# Designing a minibinder for a UPF0158 family protein

The target was a UPF0158 family protein from Ilumatobacter sp.

Target sequence: MTPTGGPHPHAQRRLADIDVRGVADALDDASPETQWWYDPATGRVEPTLADDLMLGLDDDEDQRELSWVLVDSPGSRAAYQDMVDFANAVGDPRASEILTRALEGRGAFRRFRDTLEQFDDMRHCWLGYTRAASEQRAIDWLVDENLVTGDDTDTERNARSANMSAGLADVAARRGQVVAEADLPGRWDEVSYLIDAGHAVTVTRDGQAWASITPFSGPDR

Starting binder: HSLEESRAFAQRVVRGFLSEGERPLVWFEAIYPLQDPFADSRAGDSIRAATRAFRELTDLDPLQRRKAAELLYLALRYQYGDDAGREFARLIQQ

In silico complex, binder last:
Amino acid sequence: MTPTGGPHPHAQRRLADIDVRGVADALDDASPETQWWYDPATGRVEPTLADDLMLGLDDDEDQRELSWVLVDSPGSRAAYQDMVDFANAVGDPRASEILTRALEGRGAFRRFRDTLEQFDDMRHCWLGYTRAASEQRAIDWLVDENLVTGDDTDTERNARSANMSAGLADVAARRGQVVAEADLPGRWDEVSYLIDAGHAVTVTRDGQAWASITPFSGPDR
Amino acid sequence: HSLEESRAFAQRVVRGFLSEGERPLVWFEAIYPLQDPFADSRAGDSIRAATRAFRELTDLDPLQRRKAAELLYLALRYQYGDDAGREFARLIQQ
């Protein structure tokens, strides 16, 4: 089969009948031990694993069908830009600086995620933001591969954009949740106020997250 | 959750995939609720639960057995990282 205008287009589905979350997760999976395939007949993705992981389970080594479309990961630049946009939107200037610094140099993806784990509220916002962003890219991939028919694509892309914007607005409104250890004595009244209001406070040492001061989570505070 | 609950969940996911009338690819939705990126302290229990669940699925044809193994591998890899998936794959080859 040739890709240059050959007679074998893939079947199209309405976006509502496609597992967009599954396509997004497949696009994000860079593991060399897994290839992901989109099946137009079902609207879902299917993995194929390296044979050395599954030795001895069966002799059927080629499970994909000719109609399946390889979900080829497009690389990391869009995900990196999402992290930059998120870090820049964070309203607390210390937290924004720490996240931006985590993005410098090699290993940025891991360092950004590890840094975010110290900020419970921002971690939640980031997870929502990155899910919406990855689903928007999945919709774009489906369109680019001519796998989608119908008129709801713009609506579904716009819903993800709205979720992304809401996530950025949430983190832009947050302040005062990161305090340097050296500043704790002078800012204790501020930290106490944040704890009383139900916010965790991350304490930094030498520019890195060091400790967390967290309100007690009982039903009565 | 307990080892027995994790084993039972894994078997439900696999049998849901394999049941008549169920599309073979619905396991993505079943796998992703297991993702907890910071549950490393439970990785060994989950590996053992998945291995036991796989070994107890004795009524599968060869393709079904491979698909069951793939689902369990992916659930463990996404939940606990590459080494957990590889350990499961190693155990089921024994």

Every structure and effect described here was predicted by a model, and none was tested in the laboratory.

## Design 1: R77K+R86Q

R77K+R86Q was predicted to destabilize the complex relative to the starting binder, our first baseline. In binder helix 4, Arg77 had formed a salt bridge with target Asp29 and hydrogen bonds to Ser31 and Thr34. In helix 5, Arg86 had paired with target Glu33. Lysine offers fewer hydrogen-bonding groups and glutamine has no charge, so either could have mattered, but the variant had no reliable pose to inspect.

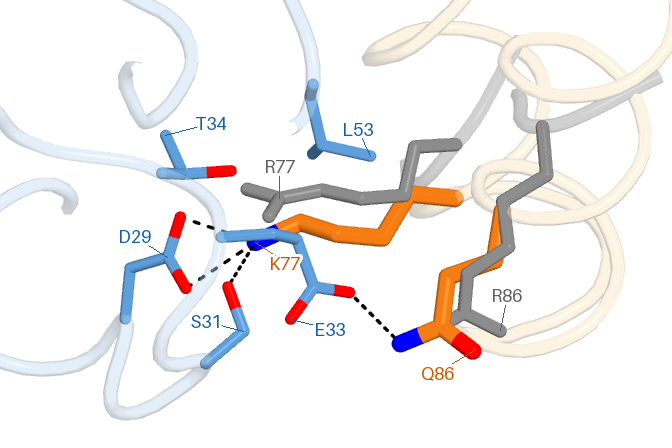
R77K+R86Q near target Asp29, Ser31, Glu33 and Thr34, with old side chains gray, new ones orange and target residues blue. Each close-up shows one of several predicted models, with close polar atoms joined by dashes; the text follows the consensus of the predictions, so the two can differ.

## Design 2: V26A+E70H

The prediction for V26A+E70H was a less stable complex. The binder's loop residue Val26 had made no consistent target contact, while Glu70, in helix 4, had rested against target Leu49. A histidine ring might fit there less well than a flexible chain, though the new arrangement was uncertain and the two mutations could not be separated.

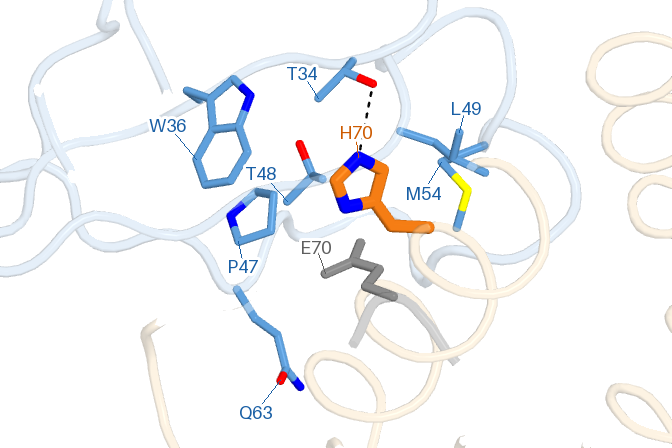
E70H among target Trp36, Pro47, Leu49 and Met54.

## Design 3: L63E+R77N

L63E+R77N was also predicted to be destabilizing. Binder Leu63, in helix 4, had packed against target Gln63, and glutamate put a negative charge near an acidic target loop. Asparagine, short and neutral, could hardly reproduce Arg77's bonds to target Asp29, Ser31 and Thr34. Without a dependable pose, both explanations remained inferences.

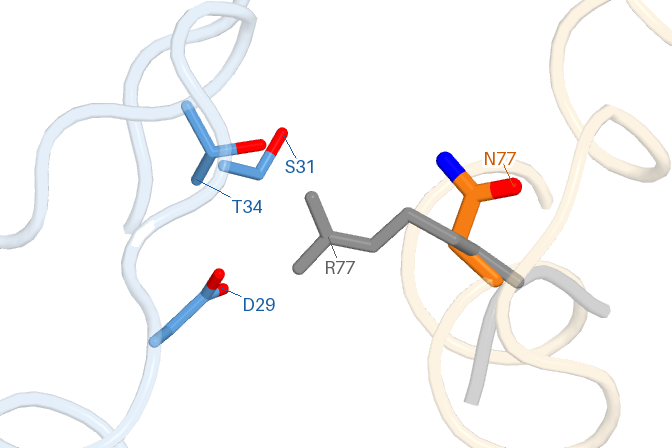
R77N overlaid on the baseline pose, beside target Asp29, Ser31 and Thr34.

## Design 4: E70M+I92Y

Combining E70M+I92Y lowered the predicted stability of the complex. Methionine could in principle have preserved binder Glu70's packing on target Leu49. Binder Ile92, in helix 5, had only grazed target Leu57, and tyrosine added bulk there. The model could not place this binder with confidence, and the old contacts offered no clear explanation.

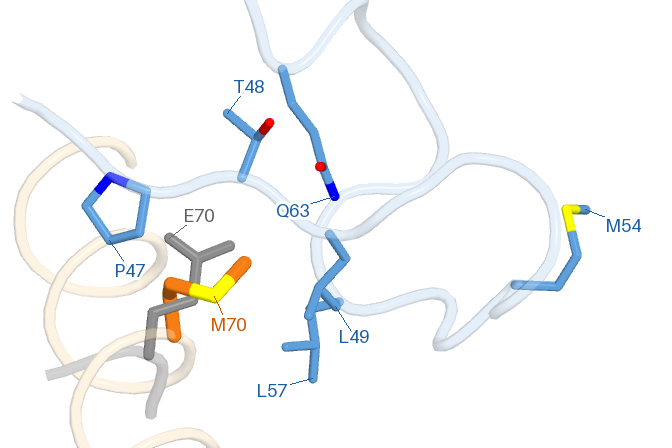
E70M with target Pro47, Leu49, Met54 and Leu57.

## Design 5: P62M+Y73N

P62M+Y73N was predicted to destabilize the complex. Both positions lay in binder helix 4. Pro62 had merely brushed target Leu57, but Tyr73 had done two jobs, packing against target Leu49 and Leu53 while hydrogen bonding to Glu33. Asparagine lacks that ring and reach, a plausible cause, although the mutation was not isolated and the pose was unresolved.

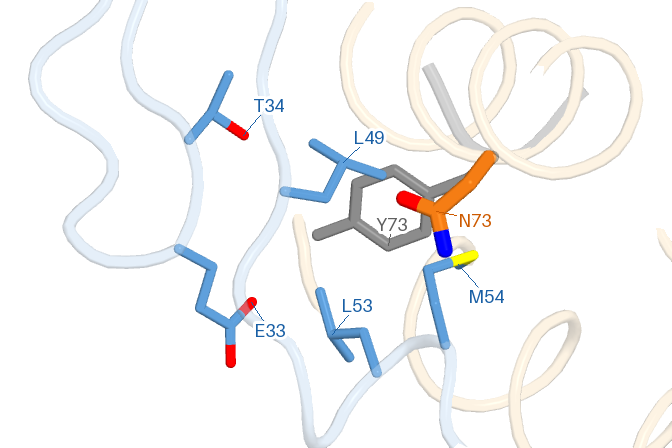
Y73N superimposed on the baseline pose, near target Glu33, Leu49 and Leu53.

## Design 6: R23L+R77H

With R23L+R77H, predicted stability fell. Binder Arg23 sat in a loop with no lasting target contact. Histidine at binder position 77 is shorter than arginine and mostly uncharged, so it probably suited target Asp29 less well. No trustworthy pose emerged, and a contribution from the loop mutation remained possible.

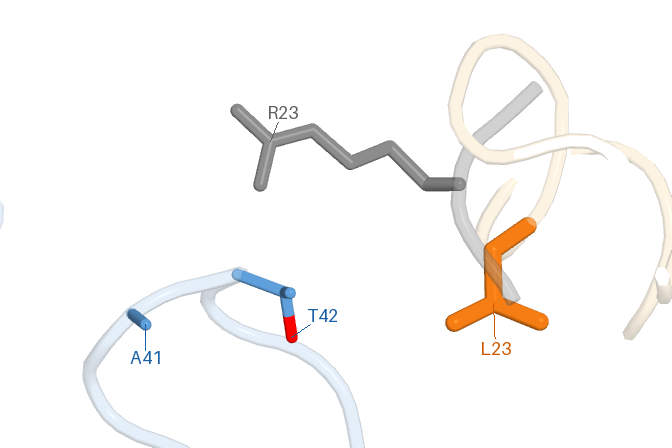
R23L mapped onto the baseline pose, near target Ala41 and Thr42.

## Design 7: K67M

K67M alone was predicted to destabilize the complex. Lys67, in binder helix 4, had formed a salt bridge with Glu46 on a target strand. Methionine is similar in length but neutral, which suggested that the charge mattered in this baseline, though the variant's own contacts could not be established.

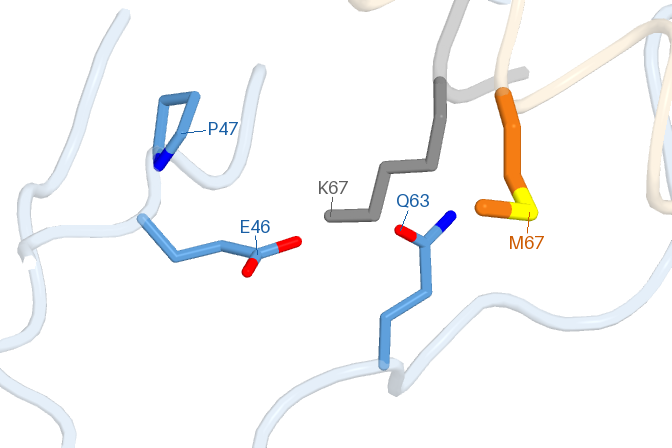
K67M laid over the baseline pose, beside target Glu46, Pro47 and Gln63.

## Design 8: R66K

R66K left predicted stability about the same, and the baseline stayed. Arg66, in binder helix 4, had made salt bridges with target Asp51 and Asp58, hydrogen bonded to the Leu49 backbone, and packed on Met54, Asp58 and Gln63. Lysine kept only the packing on Asp58.

The pose also shifted. Binder Ala89 and Gln93 lost their contacts with target Leu53, while binder Ile92 and Gln93 settled against target Leu55, perhaps compensating. So a residue with many contacts was not necessarily irreplaceable.

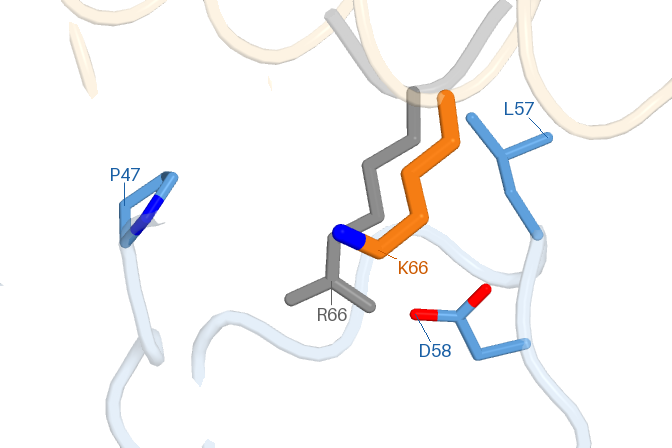
R66K, with the old binder laid onto the new pose, near target Pro47, Leu57 and Asp58.

## Design 9: E70M

On its own, E70M was predicted to leave stability essentially unchanged, and it was not kept. Methionine may have stood in for binder Glu70 against target Leu49, but the pose was too uncertain to tell. This suggested that the loss in design 4 came from I92Y, alone or in combination.

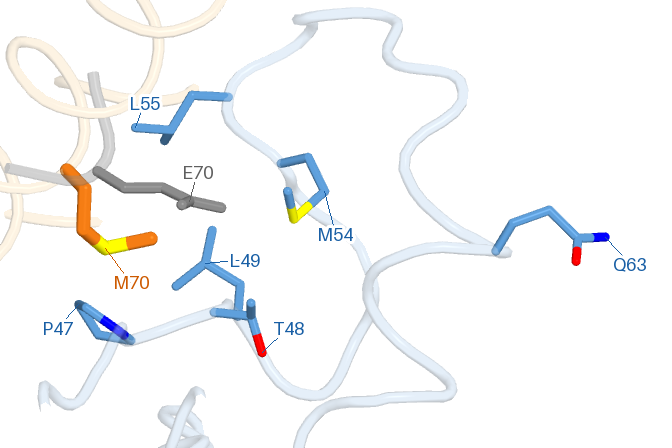
E70M near target Pro47, Leu49, Met54 and Leu55.

## Design 10: R66N+L74N

Destabilization was the prediction for R66N+L74N. Unlike lysine, asparagine removed both length and charge from binder position 66, which faced target Asp51 and Asp58. It also put a polar group where Leu74, in binder helix 4, had packed on target Trp36 and Pro47. Either could have been costly, and no convincing pose was found.

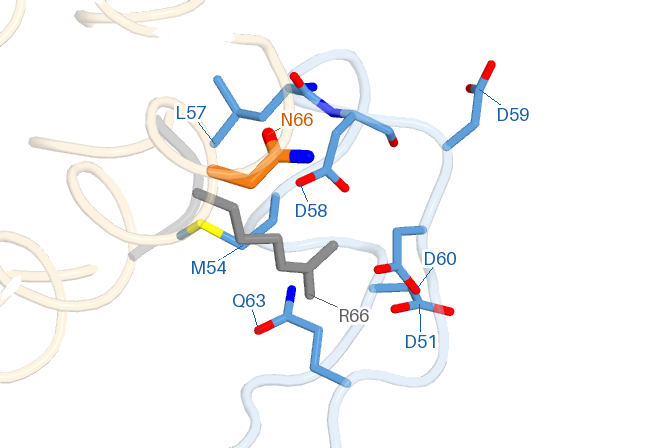
R66N overlaid on the baseline pose, among target Asp51, Met54, Asp58 and Gln63.

## Design 11: E70Q

E70Q was predicted to make the complex less stable. Binder Glu70 had packed on target Leu49, and glutamine's contacts could not be determined. Lost charge alone could not explain this, since neutral methionine had been tolerated. Perhaps methionine made up for it with better hydrophobic packing, which glutamine could not offer.

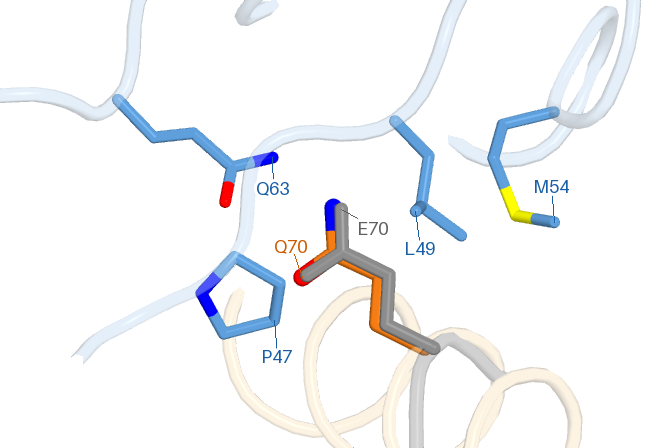
E70Q placed on the baseline pose, near target Pro47, Leu49 and Met54.

## Design 12: F38A+Y73T

The model predicted that F38A+Y73T would destabilize the complex. Phe38, in binder helix 2, had no regular target contact, though it might have supported the fold. Threonine, like asparagine before it, was probably too short to replace binder Tyr73 between target Glu33, Leu49 and Leu53. Again the pose was unreliable and neither mutation was isolated.

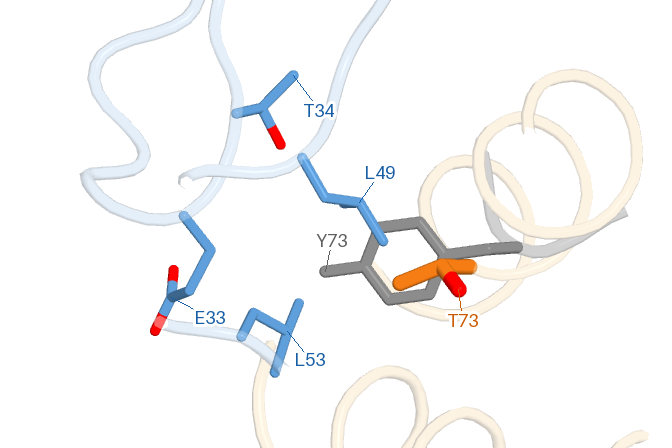
Y73T beside target Glu33, Thr34, Leu49 and Leu53.

## Design 13: V26M+R77V

V26M+R77V reduced the complex's predicted stability and gave no clear pose. Binder Val26 had lacked a stable target partner, while valine at position 77 could supply none of arginine's side-chain bonds to target Asp29, Ser31 and Thr34. Every replacement of Arg77 had now fared worse, although always alongside another mutation.

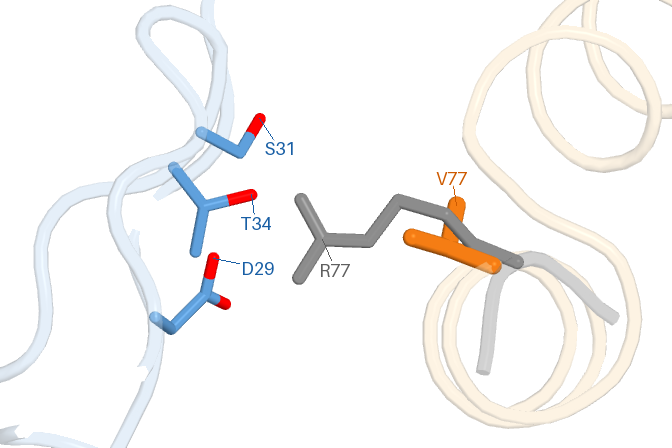
R77V superimposed on the baseline pose, beside target Asp29, Ser31 and Thr34.

## Design 14: P62A+Y78F

P62A+Y78F was predicted to stabilize the complex, and it became the new baseline. In binder helix 4, Ala62 packed on target Asp59, where proline had only skimmed Leu57. Phe78 packed against target Asp29, to which tyrosine had hydrogen bonded, so that hydroxyl was evidently dispensable here.

As the pose shifted, binder Arg86 added packing on target Glu33, and binder Arg66 lost its hydrogen bond to the target's Leu49 backbone. A better fit may have explained the gain, but neither mutation could take sole credit.

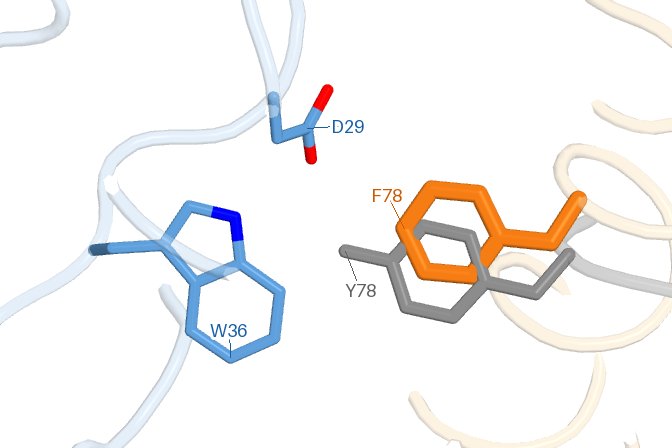
Y78F next to target Asp29 and Trp36.

## Design 15: K67F+E70K

Against this new baseline, K67F+E70K was predicted to destabilize the complex severely. Phenylalanine could not maintain binder Lys67's salt bridge with target Glu46, and lysine reversed the charge where binder Glu70 had packed on target Leu49. The result agreed with K67M, but with no credible pose, the contacts did not explain its size.

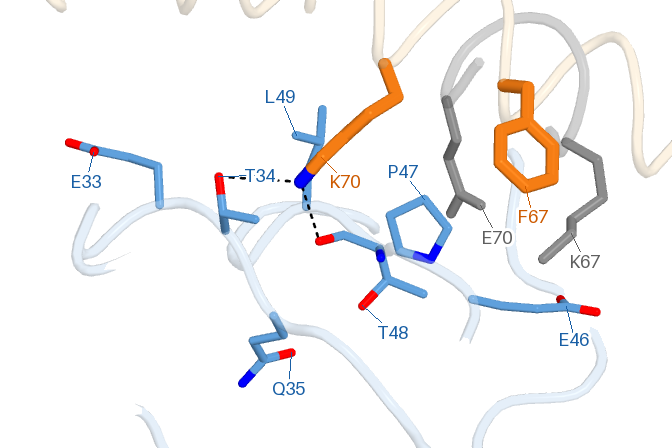
K67F+E70K near target Glu46, Pro47, Thr48 and Leu49.

## Design 16: Y32R

Y32R was predicted to stabilize the complex greatly, and it was kept. Tyr32, in binder helix 2, had made no persistent target contact, whereas arginine formed a salt bridge with Asp25 on a target helix.

The pose moved too. Binder Val26 now packed on target Arg44, and binder Trp27 packed against and hydrogen bonded to target Glu46, which lost its salt bridge with binder Lys67. The new charge pair probably helped draw this part of the binder into the interface.

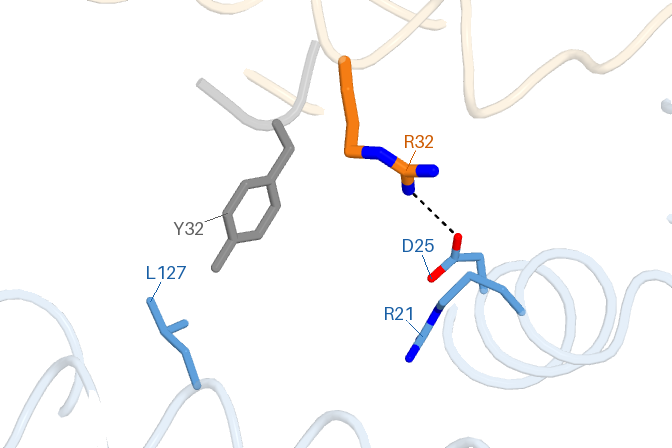
Y32R with target Arg21, Asp25 and Leu127.

## What the target wants from a binder

The best design carried Y32R+P62A+Y78F. It was predicted to form a far more stable complex than the starting binder, with a confidently modelled interface.

Final binder: HSLEESRAFAQRVVRGFLSEGERPLVWFEAIRPLQDPFADSRAGDSIRAATRAFRELTDLDALQRRKAAELLYLALRFQYGDDAGREFARLIQQ

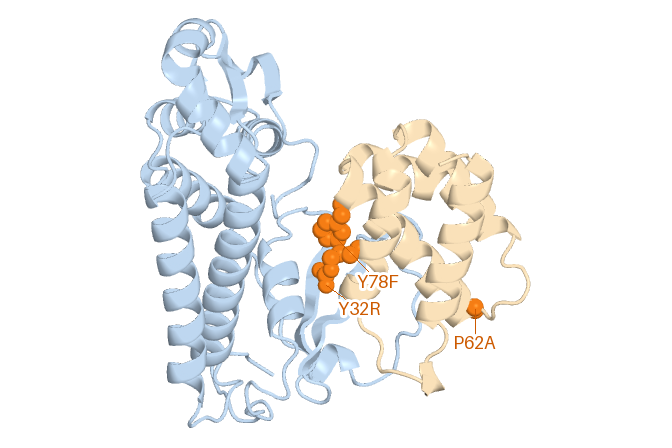
The final complex, with the target pale blue, the binder pale orange and the mutated side chains as orange spheres.

The predictions favored long, positive binder side chains facing the target's acids: Arg32 at Asp25, Arg77 at Asp29, Arg86 at Glu33 and Arg66, in the final pose, at Asp59. The evidence was clearest for Arg32, introduced alone. Lysine was tolerated at position 66 in the starting binder.

Hydrophobic and aromatic side chains carried much of the remaining modelled interface. Binder Trp27, Phe28, Leu74 and Phe78 gathered around target Trp36, while binder Tyr73 covered target Leu49, Leu53 and Leu55 and hydrogen bonded to Glu33. Binder position 70, against target Leu49, accepted glutamate or methionine, and the small Ala62 accompanied Phe78 in a predicted gain.

The predictions argued against glutamine at binder position 70 and, less directly because the mutations came in pairs, against replacing Arg77 or putting short polar residues at 73 and 74. They also disfavored removing the charge of binder Lys67, at least until Trp27 engaged target Glu46. The largest predicted gain came from giving a previously unengaged binder position a charge that complemented a nearby target acid.